A binder for this site on the DUF2017 domain-containing protein from Streptosporangiales faced a mixed chemical problem. The site's helices and loops set aromatic and aliphatic side chains among arginines and aspartates, so covering the greasy surface risked burying charges without partners.

Target sequence: MADQTNENGGMSTGFRSTSEGVSIHLDPGEVSILRSLAVQILGLIEPGATGDDPLERALGIGSPAAPSDPVLARLFPSAYGDDEEASAEFRRYTEATLRDAKRADATTLLETLAPGQLELTVEQGQAWLRAINDVRLALGVRLEVTEEVHEEIAEMPEDDPRYPAYVTYDWLTYLQDTLVRALW

The starting design was a helical minibinder of 67 residues: SKEKFDLFEDALLSNIKSEKKREEIRKVFDEFKSKGNYDLFSVFKKLYKLFGGEIDILLEFYNIFTR

Predicted structure:
Amino acid sequence: MADQTNENGGMSTGFRSTSEGVSIHLDPGEVSILRSLAVQILGLIEPGATGDDPLERALGIGSPAAPSDPVLARLFPSAYGDDEEASAEFRRYTEATLRDAKRADATTLLETLAPGQLELTVEQGQAWLRAINDVRLALGVRLEVTEEVHEEIAEMPEDDPRYPAYVTYDWLTYLQDTLVRALW
Amino acid sequence: SKEKFDLFEDALLSNIKSEKKREEIRKVFDEFKSKGNYDLFSVFKKLYKLFGGEIDILLEFYNIFTR
């Protein structure tokens, strides 16, 4: 379905390819939403290794345990599923780098975010893609979205206090899709 | 690499609850393997085209195994 829902204040046209990378038009409200979500990601994700052992932290070796916070568990999912030992080893030797990378992506988004016609390099576009994915996953956990989220939004009363957050989730999904298509 | 390709498959399947979706995903990976194609980007693109936002974790695992 094409995005033709509203001429006066609907969703932006999304990302497009350019000769130097990608571009998008963002109104001030969209900028405010993205800024808020990226700041929340930075507040949620601590830099570096987070284990209890100071020597391991100094060496960049993280905790083997899965995060108890459901948002963090989604952002740092078990890489080996049922194989708890393999997943713990992945966390010990990879999580600190992944945490730093997610923080760097959010920072790049915040440093490049501006209203109007926004031009991003390929590298900046890739950072935005990863940051948008992070904020979308975090929001999805808080909203308890399911595979049927589009149907759920279509049936939701517009005066439901959660409605704006669901619209935002759907918008982030749209942005991610257009950015994937523009980059690849 | 074949190693990262197999890891990507295992991670996705472990995080999908719908048996119908798991079977569809297995078929995509099996098709690639039958052709000797272990290109992670190519299988990601195929999965993204088929499922898009229905598999919310898809891009996350791709990013994890390609960083």

Every complex described here was modeled, and the binding outcomes are predictions drawn from those models, not measurements. Each variant was made from, and compared with, the best design so far, called the parent.

The first variant was E54H/F65V. Binder Glu54, in a loop, had only grazed target Glu147, and Phe65, on helix 4, had only grazed target Ala79. Predicted binding was far weaker, and the variant could not be placed reliably on the target. Such faint contacts did not explain the loss, and neither mutation could be blamed alone.

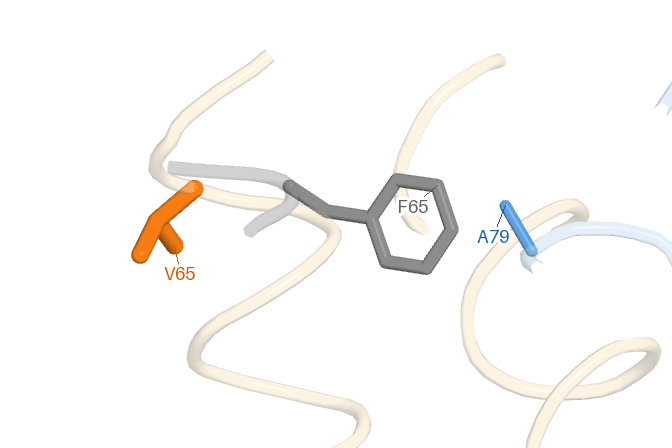
F65V laid onto the parent's pose, with the old side chain gray, the new one orange and target Ala79 blue. Here and below, any dashes link polar atoms that lie close in one sampled model; the text follows the consensus of the predictions, so the two can differ.

I64F changed a helix 4 isoleucine that nestled among target Pro77, Phe90 and Leu98. The variant badly underperformed in silico. No convincing bound arrangement emerged, perhaps because this hydrophobic cluster had no room for a rigid ring.

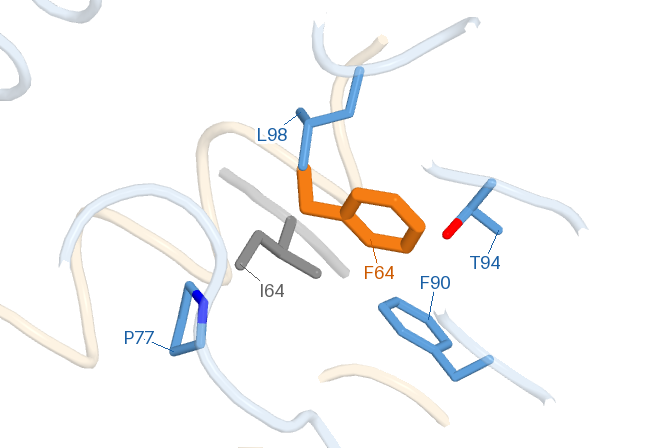
I64F with target Pro77, Phe90, Thr94 and Leu98.

I64L put an isomer of the original side chain into the same cluster. It was predicted to diminish binding. Leucine kept target Phe90 and Leu98 but exchanged Pro77 for Ala79, which suggested that isoleucine's shape mattered as well as its size and greasiness.

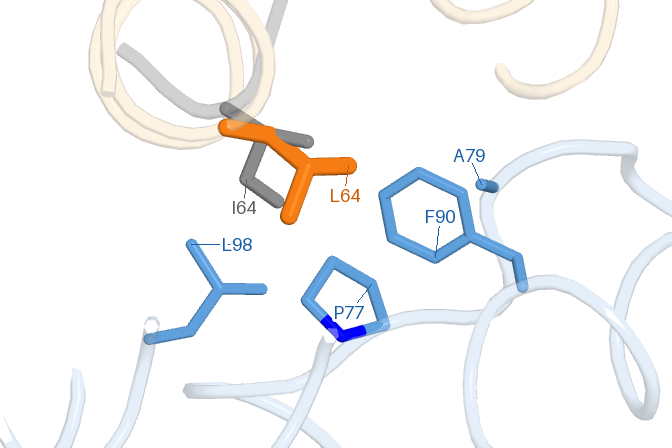
I64L with target Pro77, Ala79, Phe90 and Leu98.

E60R/Y62F altered two helix 4 residues. Glu60 had lain against target Pro77 and Leu137, with a salt bridge to Lys102 and a hydrogen bond to Asn133, though near the like charge of Asp134. Binder Tyr62 had rested on target Trp184. The pair was predicted to be severely damaging and gave no dependable complex. Charge reversal was a plausible cause, but its effect could not be separated from loss of the tyrosine hydroxyl.

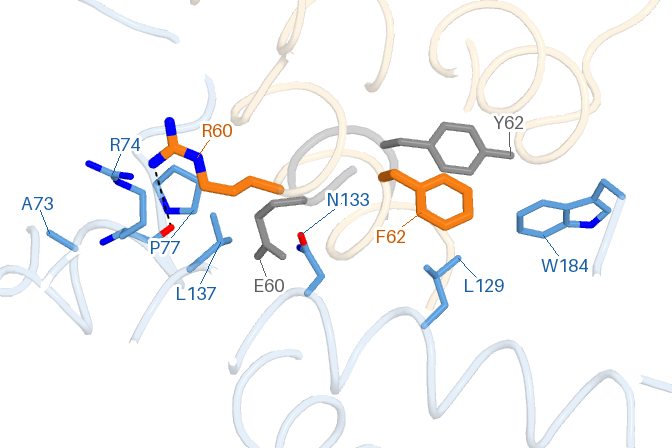
E60R/Y62F with target residues including Arg74, Pro77, Asn133, Leu137 and Trp184.

I57Y replaced a helix 4 residue that touched target Arg74 and Leu137. Predicted binding was weaker. Tyrosine retained only Arg74, while binder Asp56 lost target Arg136 and Leu137, and binder Glu60 lost target Pro77. The larger ring probably nudged this stretch of helix out of place.

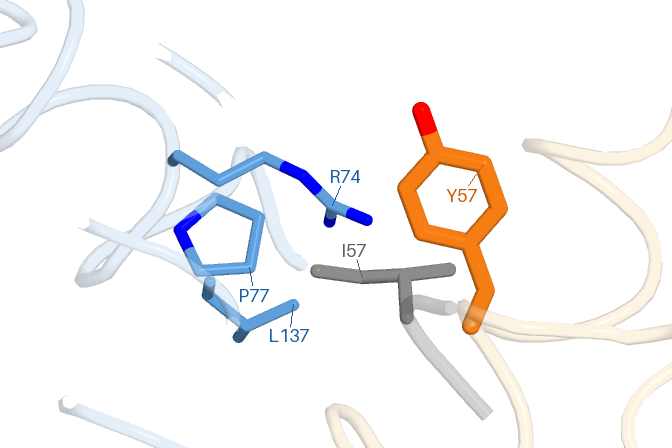
I57Y with target Arg74, Pro77 and Leu137.

On helix 3, Y48H exchanged a tyrosine that leaned on target Val180. The mutation was predicted to diminish binding sharply, and the binder's placement became uncertain. A smaller, more polar ring may have covered the valine poorly.

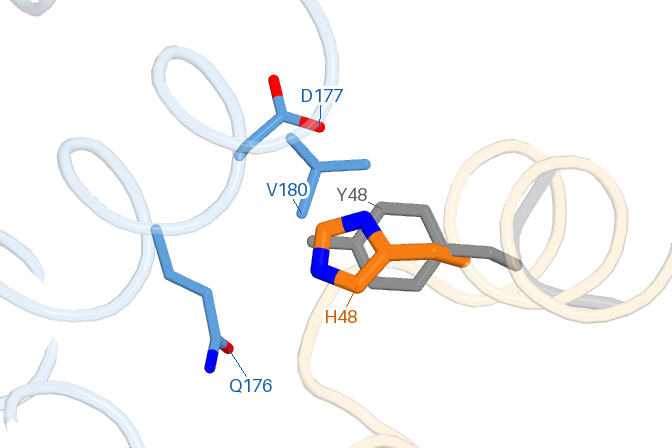
Y48H with target Gln176, Asp177 and Val180.

F61N substituted a small amide for the helix 4 ring that lay on target Pro77. This variant underperformed by a wide margin in silico, with no trustworthy docking. Aromatic faces pack well against proline, and asparagine presumably could not supply that surface.

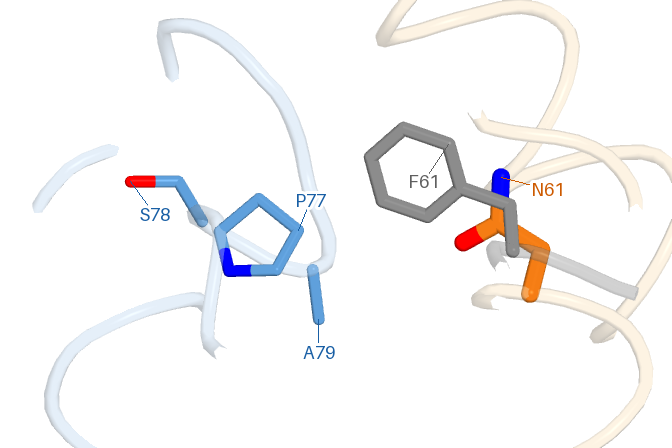
F61N with target Pro77, Ser78 and Ala79.

D10K/F41R was again made on the starting design. Asp10, on helix 1, had no consistent partner, while Phe41, on helix 3, touched target Trp184. The combination was predicted to boost binding and became the parent. Lys10 reached target Tyr80, and Arg41 stayed against Trp184. The backbone hydrogen bond to target Arg136 passed from binder Asp56 to Gly53, and binder Ile57 gained target Pro77. Long cationic side chains can lie favorably across aromatic rings, which may have helped at either position, but neither mutation was tested alone.

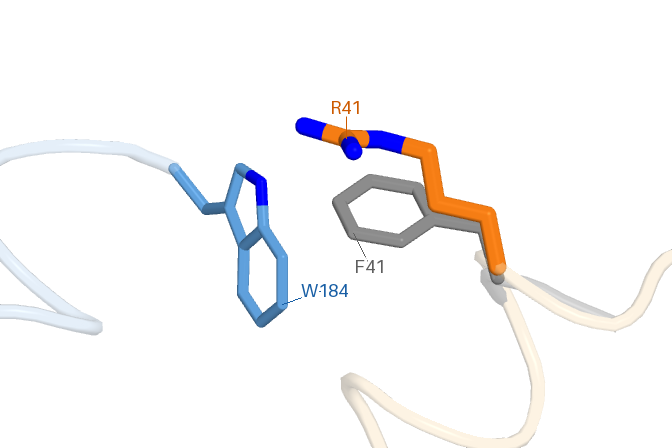
F41R with target Trp184.

In K45V/R67Y, the helix 3 lysine had just brushed target Trp184, while the terminal arginine had touched target Leu98 and sat near the like charge of Arg130. The pair was predicted to be tolerated, with essentially no change, and was not kept. Val45 settled against Trp184, and Tyr67 covered target Leu98 and Ala101, but binder Ala11, Lys21 and Gly53 lost their contacts with target Ala79, Glu147 and Arg136, respectively. Gains and losses may have canceled.

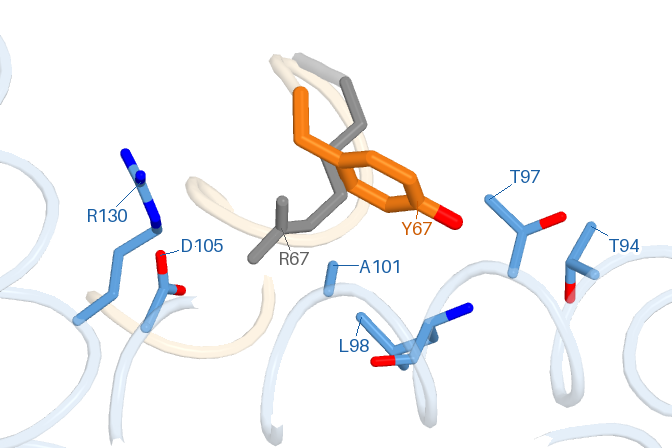
R67Y with target residues including Leu98, Ala101, Asp105 and Arg130.

D56T removed a helix 4 carboxylate that formed a salt bridge with target Arg74, on a residue that also touched target Leu137. Predicted binding weakened. Threonine hydrogen-bonded to Arg74 and made a backbone hydrogen bond to target Arg136, but these neutral interactions apparently did not repay the lost ion pair and packing.

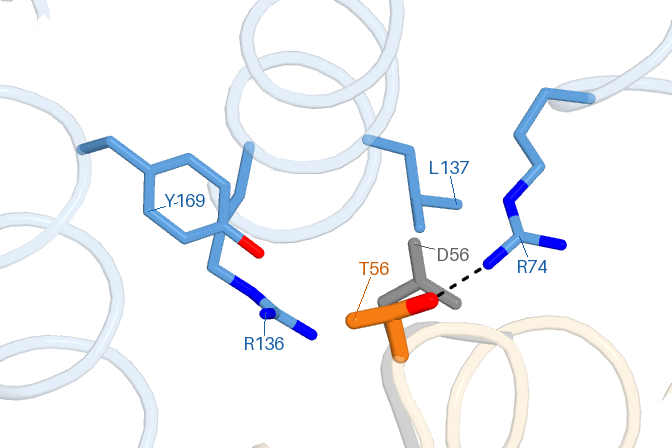
D56T with target Arg74, Arg136, Leu137 and Tyr169.

A11V enlarged a helix 1 alanine that sat against target Ala79. It was predicted to be strongly damaging. Valine touched both Ala79 and Tyr80, yet binder Ile57, Tyr62 and Phe65 came away from target Pro77, Trp184 and Phe90, respectively. The extra bulk may have acted as a wedge, gaining local contact while unseating helix 4.

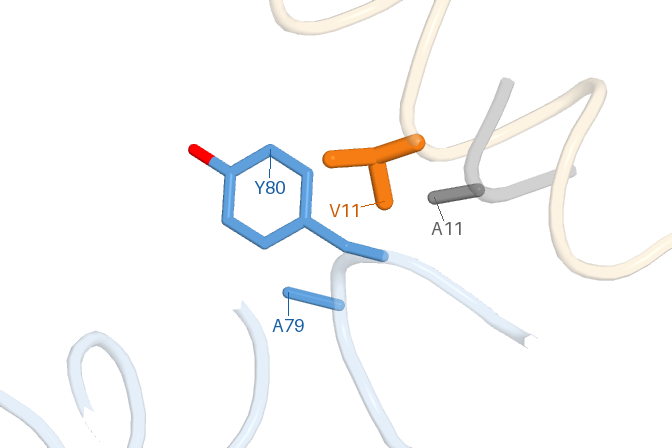
A11V with target Ala79 and Tyr80.

D56Y returned to the aspartate beside target Arg74 and Leu137. The variant underperformed the parent in silico. Tyrosine lay against target Arg74 and Thr146, and binder Ile57 lost Arg74. At target Trp184, binder Tyr48 made contact as Phe44 and Tyr62 withdrew. As with threonine, the missing negative charge was a likely cause.

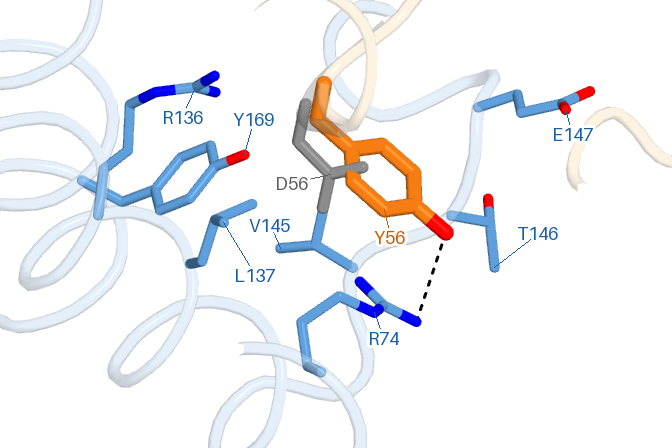
D56Y with target residues including Arg74, Arg136, Leu137 and Thr146.

L7I moved the branch point of a helix 1 leucine that rested on target Tyr80. Predicted binding was weaker. Isoleucine scarcely reached the ring, and binder Tyr62 lost target Trp184. Branching nearer the backbone probably left too little bulk at the tip.

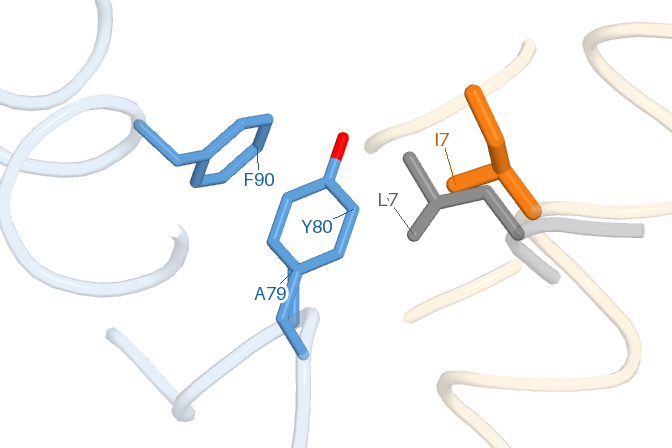
L7I with target Ala79, Tyr80 and Phe90.

N63L replaced a helix 4 asparagine that touched target Arg130. The variant outperformed the parent in silico and was carried forward. Leucine spanned target Leu129, Arg130 and Asn133, suggesting that the carbon-rich parts of these residues suited a nonpolar neighbor. Elsewhere, binder Ser14 met target Tyr80, and binder Asn15 and Arg41 hydrogen-bonded to the target backbone at Ala79 and Leu183, although binder Ala11, Lys21 and Phe44 lost contacts.

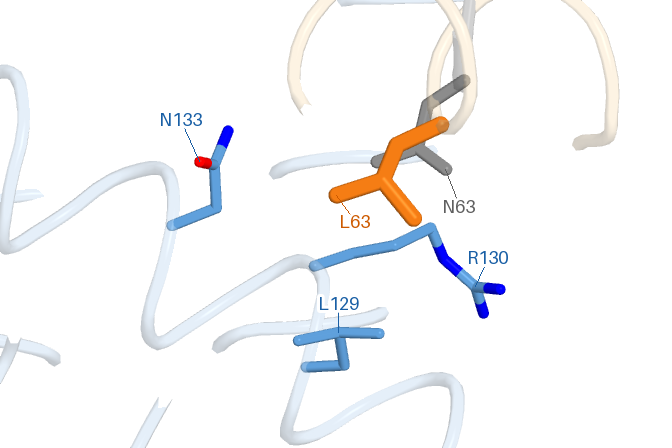
N63L with target Leu129, Arg130 and Asn133.

K45G removed the helix 3 lysine side chain, which in this parent lay against target Trp184. The mutation was predicted to be advantageous and was retained. Glycine hardly touched the tryptophan, but binder Phe44 regained it, and Arg41 packed against it with a rearranged hydrogen bond. Binder Tyr48 left Trp184, and Asn15 lost a hydrogen bond to the backbone of target Ser78. Glycine usually costs helix stability, so the benefit may have come from letting the tryptophan settle against neighboring residues. The earlier valine, tested only alongside R67Y, had still occupied that space.

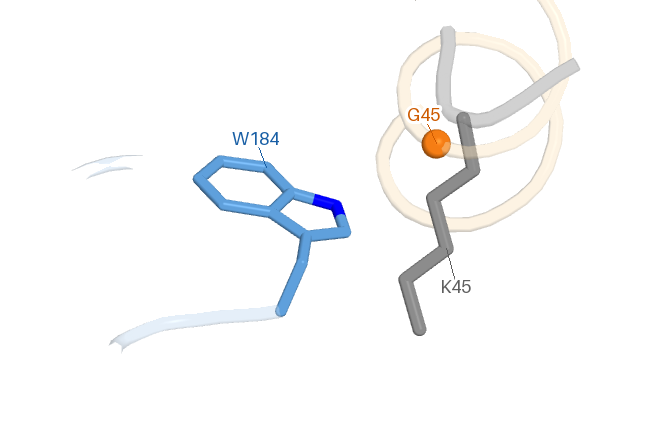
K45G with target Trp184.

L63V shortened the binder leucine that spanned target Leu129, Arg130 and Asn133. It was predicted to diminish binding. Valine kept only Arg130. Among wider shifts, binder Leu59 lost target Val180, and the salt bridge with target Arg74 passed from binder Glu60 to Asp56. Together with the asparagine result, this implied that the position needed reach as well as hydrophobicity.

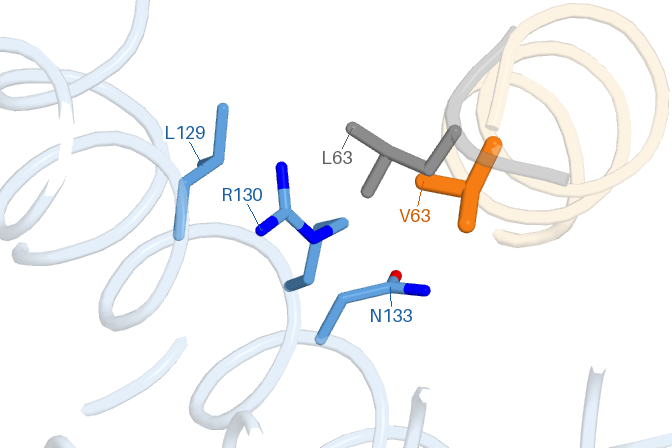
L63V with target Leu129, Arg130 and Asn133.

The best design overall carried D10K/F41R/K45G/N63L. Its predicted binding was far stronger than that of the starting design, and its interface was modeled with confidence.

Final sequence: SKEKFDLFEKALLSNIKSEKKREEIRKVFDEFKSKGNYDLRSVFGKLYKLFGGEIDILLEFYLIFTR

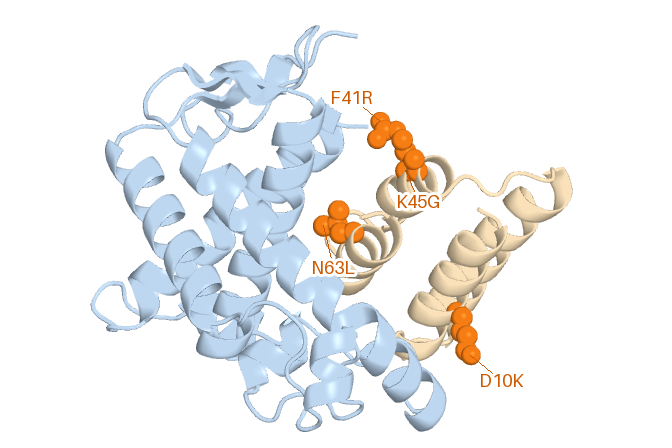
The final complex, with the target pale blue, the binder pale orange and side chains that differ from the start as orange spheres.

The predictions favored a binder with a closely fitted helix 4 at its center. That meant isoleucine at 64 for target Pro77, Phe90 and Leu98, an aromatic ring at 61 over target Pro77, and leucine at 63 along target Leu129, Arg130 and Asn133. Acidic residues flanked this packing, with binder Asp56 and Glu60 finally pairing with target Arg136 and Arg74, respectively, though only Asp56 was tested alone.

On either side, the favored design accommodated a target aromatic ring. Helix 1 met target Tyr80 with Lys10, a small Ala11 and Ser14, and did better with leucine than isoleucine at 7. Target Trp184 lay against binder Arg41, Phe44 and Tyr62, with glycine leaving room at 45, while binder Tyr48 covered target Val180 and hydrogen-bonded to Asp177. The basic residues at 10 and 41 were supported only as a pair. The predictions argued against extra bulk at binder positions 11, 57 and 64, smaller polar replacements for the rings at 48 and 61, a shorter side chain at 63, and loss of the charge at 56.